# Substitutions in a minibinder against a carrier domain-containing protein

The target was a carrier domain-containing protein from Gammaproteobacteria.

Target sequence: MSNQRQKIFHYIVHTILLERLELADDGYTATDFSEQTLLLSEGGLGLDSVDALDLLVGLERAYGLEPIEIEGDFIEQHFASIAAVIDMVQARLPVAV

Starting binder sequence: MRLLFGDERERKRRIRRAILIKYILLFLIALQESFERKVKKAKEKNGGYITKEELKEIIKKAYRRLRYFFDDIFELFLRQ

Structure prediction before any mutation:
Amino acid sequence: MSNQRQKIFHYIVHTILLERLELADDGYTATDFSEQTLLLSEGGLGLDSVDALDLLVGLERAYGLEPIEIEGDFIEQHFASIAAVIDMVQARLPVAV
Amino acid sequence: MRLLFGDERERKRRIRRAILIKYILLFLIALQESFERKVKKAKEKNGGYITKEELKEIIKKAYRRLRYFFDDIFELFLRQ
């Protein structure tokens, strides 16, 4: 796992999932999460569209991403798992020269 | 060199602003649906009613979610 990927994972878990979405209040800790963690599925975290939108705008702010047009099944596709979210962020990061 | 770069820059800015406004609309719709689901679940748990304390907690959580979301949205708008 790349250093950049690990930093994005850490931000998603600690800043957004545990703190902003208050999953720490539900008893979750950082060790409960991996890239394979399902976000929307009831067998995973069971997050809804509110949670996905919070995560999206939080990541756009944190990583300087261009606002992403939400069309079709965008949420279902890119927010299915933590890995999918990281992939989306990495694909859209500003290129450092 | 004319206004071509200025027109393209302004067009992209307008598109980005439109996307951010759409985020707000989608968030409000989703938040209303989430609120209704939580109230419905509480009524099902209680046999048809929701307590004042349960309703207060659902409202407080919705408010915290609004605050976090709009803090990010304002920052994204300022970046434009």

All structures and binding effects described here came from computation, not experiment.

## K12R

The first variant substituted arginine for K12, a residue in the binder's first helix with no stable target contact. K12R was predicted to be neutral, leaving the starting design as the current lead. The arginine found no partner either, which probably explained the result.

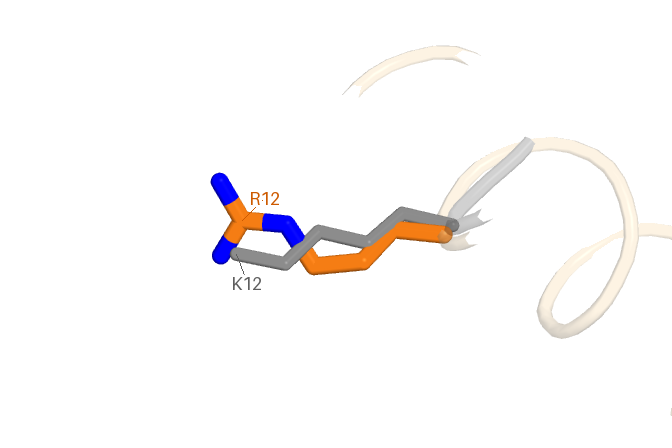
K12R is shown with the old side chain in gray and the new one in orange; target residues, blue in the close-ups, are too distant to appear here. In every panel, a dashed line is a polar contact in that particular model; the text counts only contacts that most of the models share.

## F69Y

F69Y added a hydroxyl to a second-helix ring that rested against target V57. The modelled interaction stayed about the same, and the substitution was not kept. Tyrosine touched target L53 as well as V57, but binder K22 lost its salt bridge to target E69, so gains and losses may have balanced.

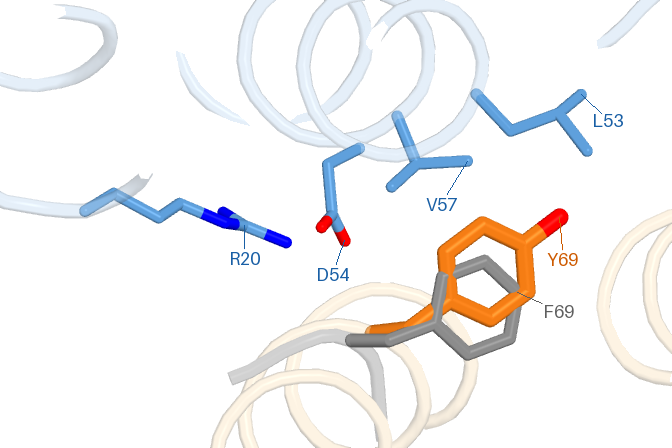
F69Y is shown with target R20, L53, D54 and V57.

## A30Q

In the first helix, A30Q replaced a small residue lying against target S49 and V50. It was predicted to be harmless but was not carried forward. Glutamine met the same residues, suggesting that there was room for a longer side chain but little use for its amide.

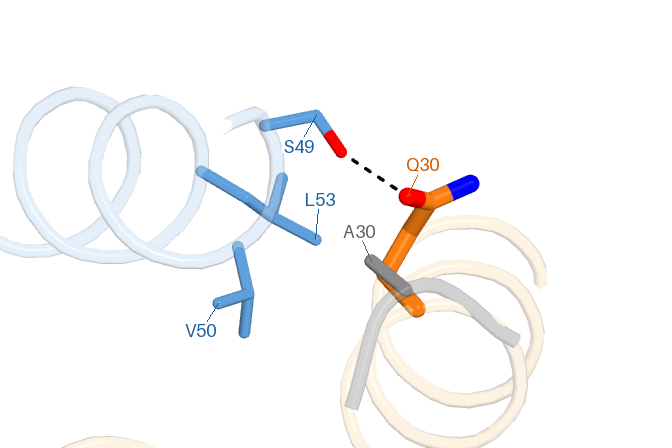
A30Q is shown beside target S49, V50 and L53.

## L76V

L76V shortened a second-helix side chain that touched target V57, E60 and R61. The predicted effect was neutral, and leucine stayed. Valine kept target E60 and R61 and exchanged V57 for P67. Binder I73 picked up target V57, perhaps compensating.

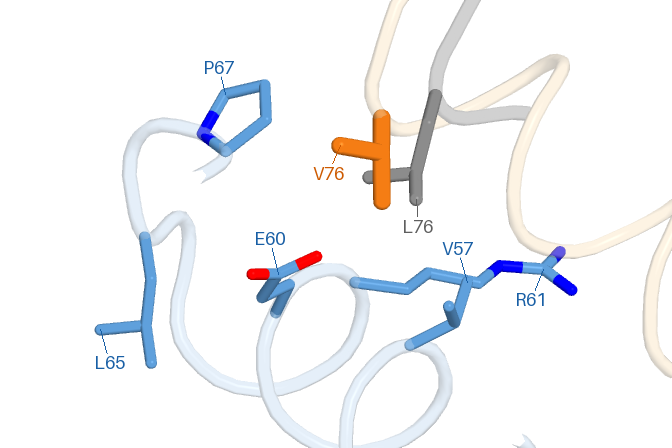
L76V is shown among target V57, E60, R61, L65 and P67.

## K22F, D72W and R79D

This variant changed three charged binder residues. K22, in the first helix, had formed a salt bridge with target E69 and a hydrogen bond to the I70 backbone. In the second helix, D72 had paired with target R20 and R61 and touched V57, while R79 had bonded to the backbone of target E60 and R61.

The variant was expected to be a much weaker binder and was dropped. It could not be placed reliably on the target, so its contacts were unknown. Removing the salt bridges, adding bulky rings and reversing a charge could each have contributed.

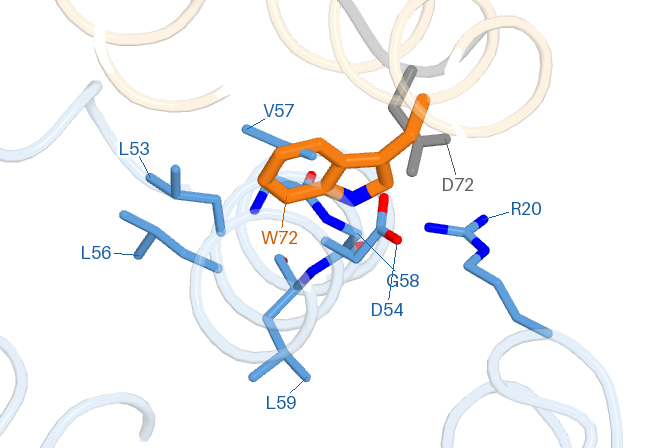
D72W is shown with the variant laid onto the earlier design's pose, near target R20, L53, D54 and V57.

## F69I

F69I exchanged the binder ring against target V57 for a branched aliphatic side chain. This was predicted to be neutral, and the current lead was unchanged. Isoleucine still reached V57. Together with F69Y, this suggested that the site accepted hydrophobic contact from several shapes.

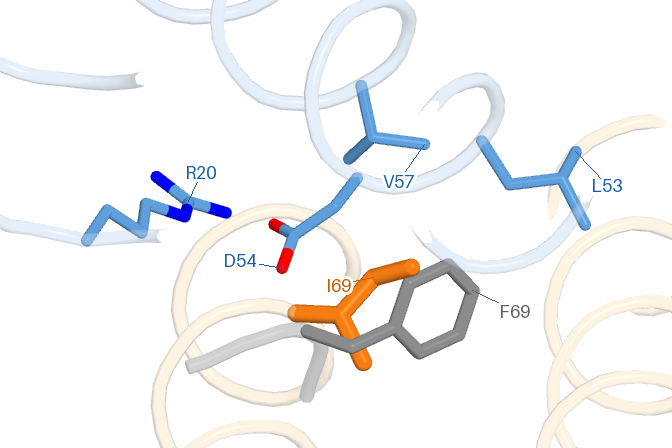
F69I is shown facing target R20, L53, D54 and V57.

## L26F

Binder L26, which lay against target I70 from the first helix, became phenylalanine. The modelled interaction grew neither stronger nor weaker, so leucine was retained. The ring spanned target I70 and L53, but binder K22 lost its hydrogen bond to the I70 backbone, possibly offsetting the added packing.

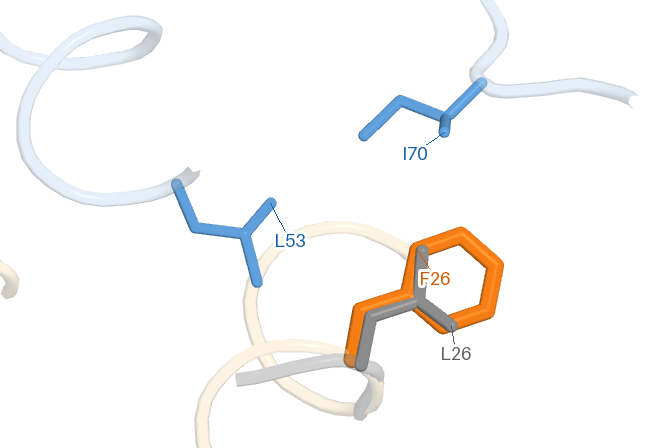
L26F is shown next to target L53 and I70.

## A30F, Y68E and R79Y

These substitutions involved both helices. Binder A30 had touched target S49 and V50, Y68 had leaned on target R20, and R79 had bonded to the target backbone at E60 and R61. The combination was predicted to be neutral and was not adopted.

F30 extended its reach to target L53 and I75, and E68 formed a salt bridge with target R20, whereas Y79 made no lasting contact. The new interactions may have made up for those of the arginine, although the individual effects could not be separated.

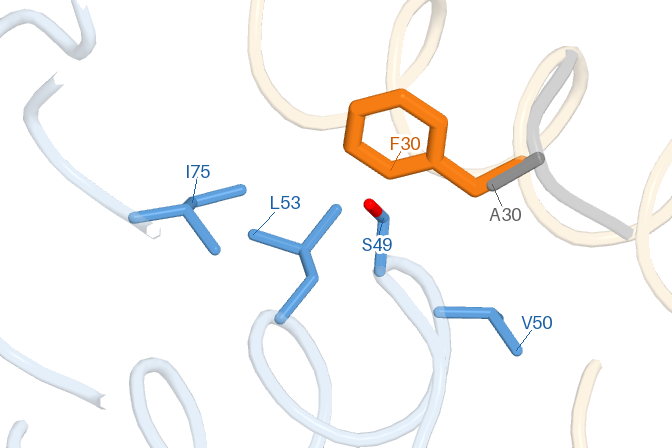
A30F is shown with target S49, V50, L53 and I75.

## K60R

K60R altered a second-helix lysine that had no stable contact with the target. The substitution was predicted to be beneficial, and this variant became the current lead.

R60 formed a salt bridge with target E22. One turn along the helix, binder R64 gained a salt bridge to target E19 and hydrogen bonds to the backbone of E19 and R20. Since the charge was unchanged, the benefit probably came from arginine's longer reach and broad guanidinium group, which suited this acidic patch.

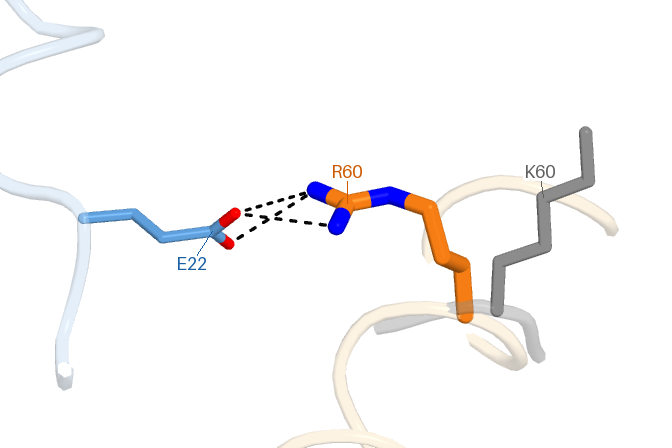
K60R is shown with target E22.

## I19R, I73F and R79Y

In the current lead, now carrying R60, first-helix I19 touched target P67 and I68. Second-helix I73 touched target V57, and R79 bonded to the backbone of target E60 and R61. Substituting all three left the modelled interaction about as strong as before, and none was kept.

R19 gained a salt bridge to target E69 and a hydrogen bond to the P67 backbone. However, F73 only grazed target V57 and Y79 had no regular partner, so losses on one helix may have cancelled gains on the other.

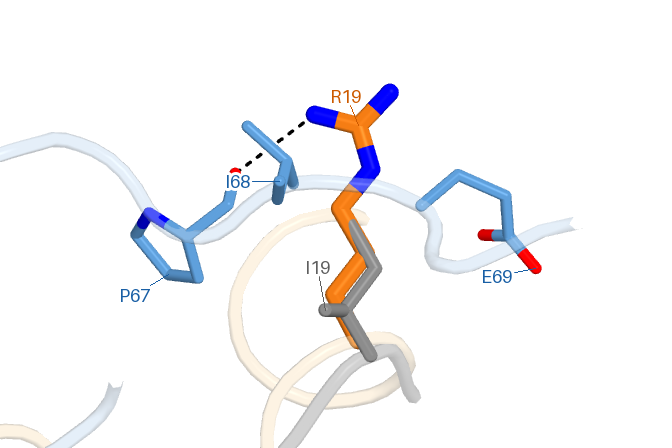
I19R is shown alongside target P67, I68 and E69.

## L20F, R65Q and I73P

Binder L20 had contacted target P67 from the first helix. In the second, R65 had paired with target D51 and touched L21 and V50, while I73 had met target V57. Together the substitutions were predicted to be deleterious, and the current lead stood.

F20 lost contact with the target, Q65 kept V50 and hydrogen-bonded to D51, and P73 still touched V57. Proline lacks the backbone hydrogen needed for regular helical bonding, so a disturbed second helix was one plausible cause. Lost packing at target P67 was another.

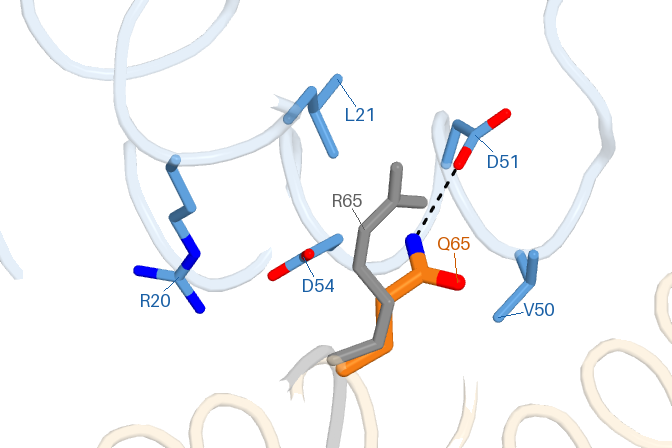
R65Q is shown among target R20, L21, V50, D51 and D54.

## K12R in the K60R background

K12R was made again, this time with R60 present and binder K12 still lacking a target partner. It was again predicted to be neutral and was left out. R12 made no stable contact, suggesting that exchanging lysine for arginine helped only where a partner lay within reach.

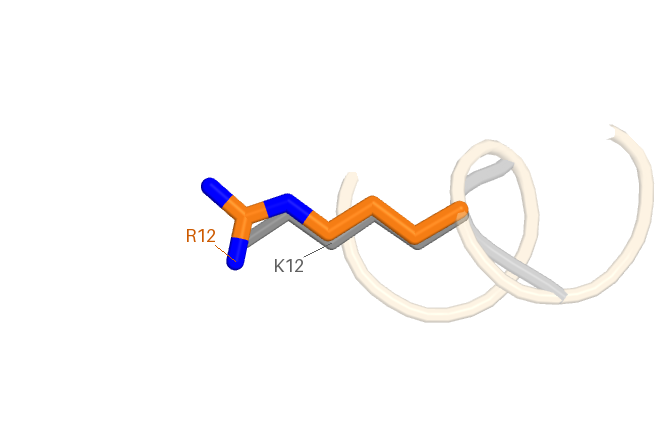
K12R is shown with no target residue near enough to be drawn.

## L31F, R60I and I73N

This variant replaced binder L31, which touched target V50 from the first helix, R60, which paired with target E22, and I73, which touched target V57. The modelled interaction became far weaker, and the variant was discarded.

No dependable binding arrangement emerged. Isoleucine could not have preserved the E22 salt bridge, but crowding near V50 or a polar asparagine against V57 might also have mattered.

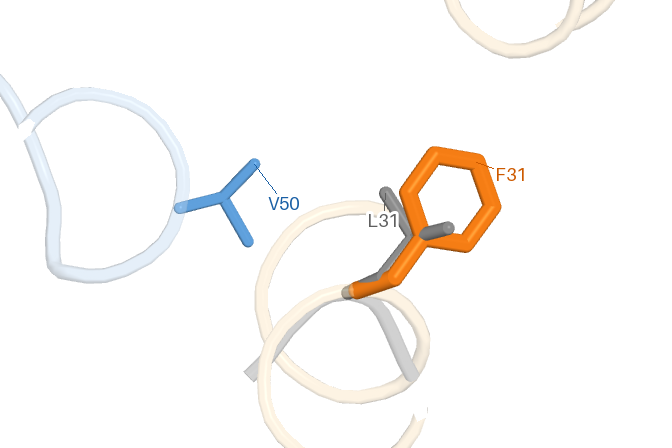
L31F is shown beside target V50.

## Y68F, F69M and L76F

All three substitutions lay in the second helix, where Y68 had touched target R20, F69 target V57, and L76 target E60 and R61. The set was predicted to be strongly deleterious and was not kept.

Each new residue retained those partners, with M69 adding target L53 and F76 adding target P67. In the first helix, however, Y23 lost target L56 and F27 lost target L53. Repacking one helix may have unseated the other, though the contacts did not explain so large an effect.

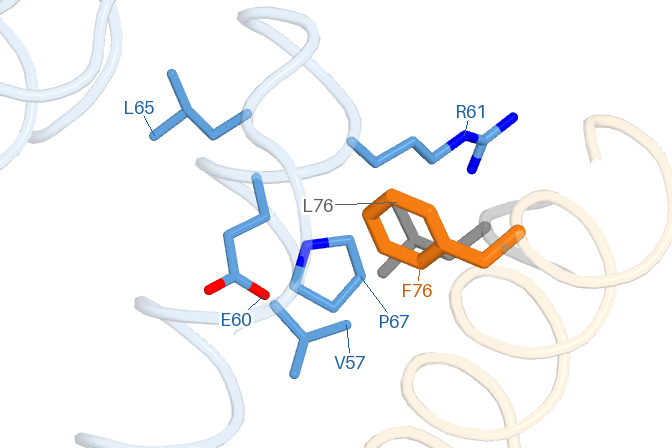
L76F is shown with target V57, E60, R61, L65 and P67.

## R16N, Q32P and Y68I

In the first helix, R16 had formed a salt bridge with target E66 and touched P67, while Q32 had no stable partner. Second-helix Y68 had rested on target R20. The resulting variant was expected to be a weaker binder than the current lead and was set aside.

N16 only brushed target P67, P32 made no contact, and binder I68 kept target R20. Binder K12 took up the pairing with target E66, but K22 lost its own with target E69. A looser hold on this loop, or proline within the helix, could have accounted for the decline.

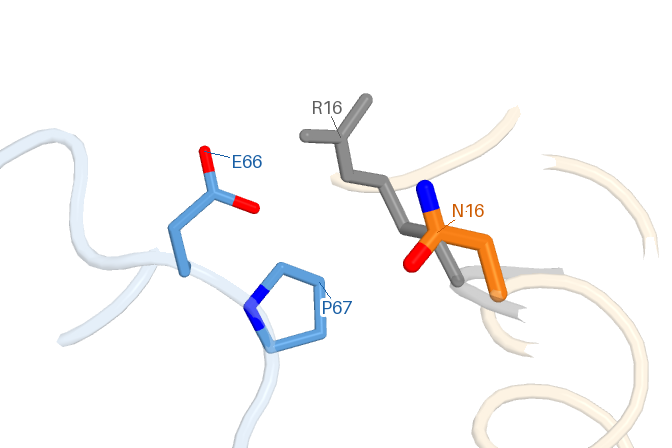
R16N is shown near target E66 and P67.

## L20H, A30G and R37Y

Along the first helix, L20 had touched target P67, A30 had met target S49 and V50, and R37 had paired with target D48. Changing them together was predicted to be harmful, so the current lead remained.

H20 kept P67 and added a hydrogen bond to target E60. Farther along, G30 scarcely reached target V50, Y37 had no partner, and binder L31 also lost V50. The likely cost was the loss of contact around target D48 to V50, perhaps compounded by glycine's low helix propensity.

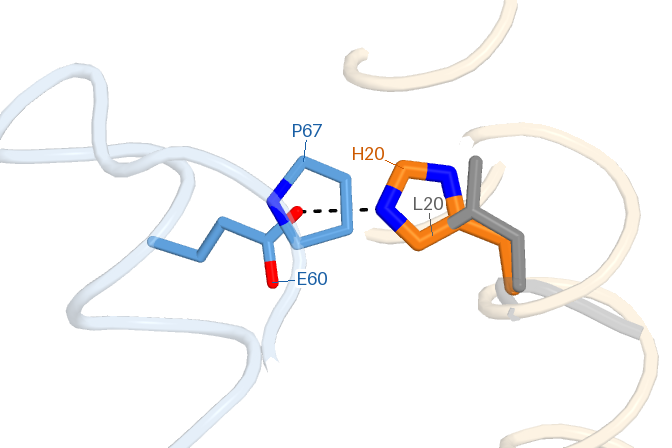
L20H is shown with target E60 and P67.

## Y23K, R65Q and R67K

First-helix Y23 had lain against target L56, V57, E60, P67, I68 and I70, with hydrogen bonds to E60 and the I68 backbone. In the second helix, R65 had paired with target D51 and touched L21 and V50, while R67 had no stable contact. The modelled interaction got stronger, and this variant became the current lead.

K23 formed a salt bridge with target E60, kept the backbone hydrogen bond, and still touched target I68 and I70. Q65 hydrogen-bonded to target D51 and touched V50, and K67 remained without a partner. Charge pairing at E60 may have outweighed the lost aromatic packing, but no variant isolated Y23K. R65Q had also appeared in a set predicted to be deleterious, so its own effect remained unclear.

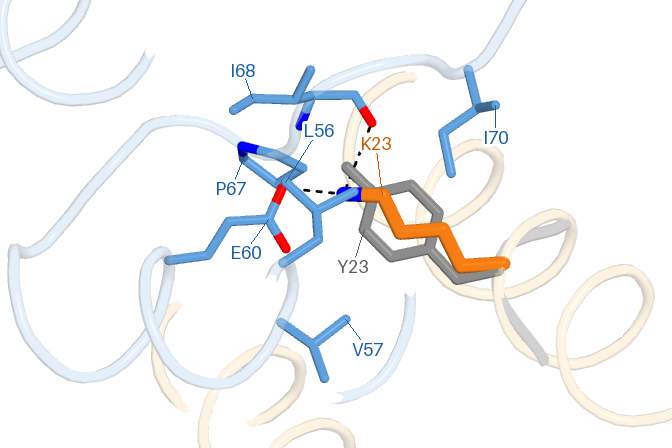
Y23K is shown among target L56, V57, E60, P67, I68 and I70.

## The resulting design and what the predictions favored

The best design overall carried Y23K, K60R, R65Q and R67K. It was expected to be a stronger binder than the starting design, and its interface was modelled with confidence.

Final binder sequence: MRLLFGDERERKRRIRRAILIKKILLFLIALQESFERKVKKAKEKNGGYITKEELKEIIRKAYRQLKYFFDDIFELFLRQ

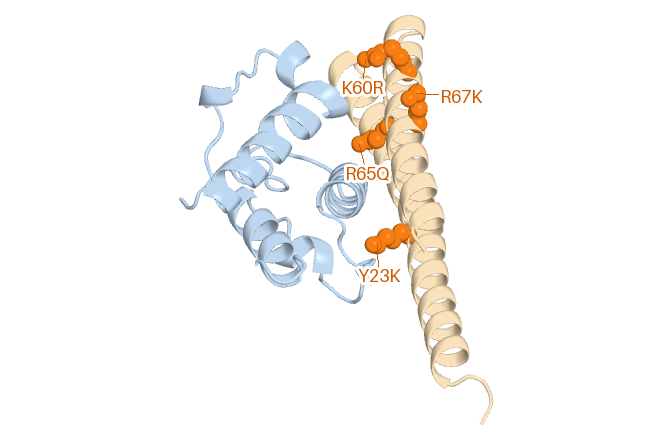
The whole final complex is shown with the target in pale blue, the binder in pale orange, and side chains that differ from the start as orange spheres.

The predictions favored a hydrophobic center surrounded by complementary charges. Binder F27, A30 and L31 covered target V50, with F27 also reaching L53. Binder F69 and I73 covered target V57, while I19, L20 and L26 lay along the target loop from P67 to I70. Single substitutions at binder positions 26, 30, 69 and 76 were tolerated, but extra packing alone brought no predicted gain.

Around that center, the best-supported choice was arginine at binder position 60, which joined R64 opposite target E22. Binder R16, K23 and R37 supplied positive charges for target E66, E60 and D48, respectively. The acidic binder D72 paired with target R20 and R61, and Q65 offered a hydrogen bond to target D51.

The predictions disfavored combinations that put proline or glycine within the helices, removed the charges at binder positions 16, 37, 60 or 72, or repacked positions 68, 69 and 76 together. Each of these cautions came from variants with several substitutions, so none could be pinned on a single residue.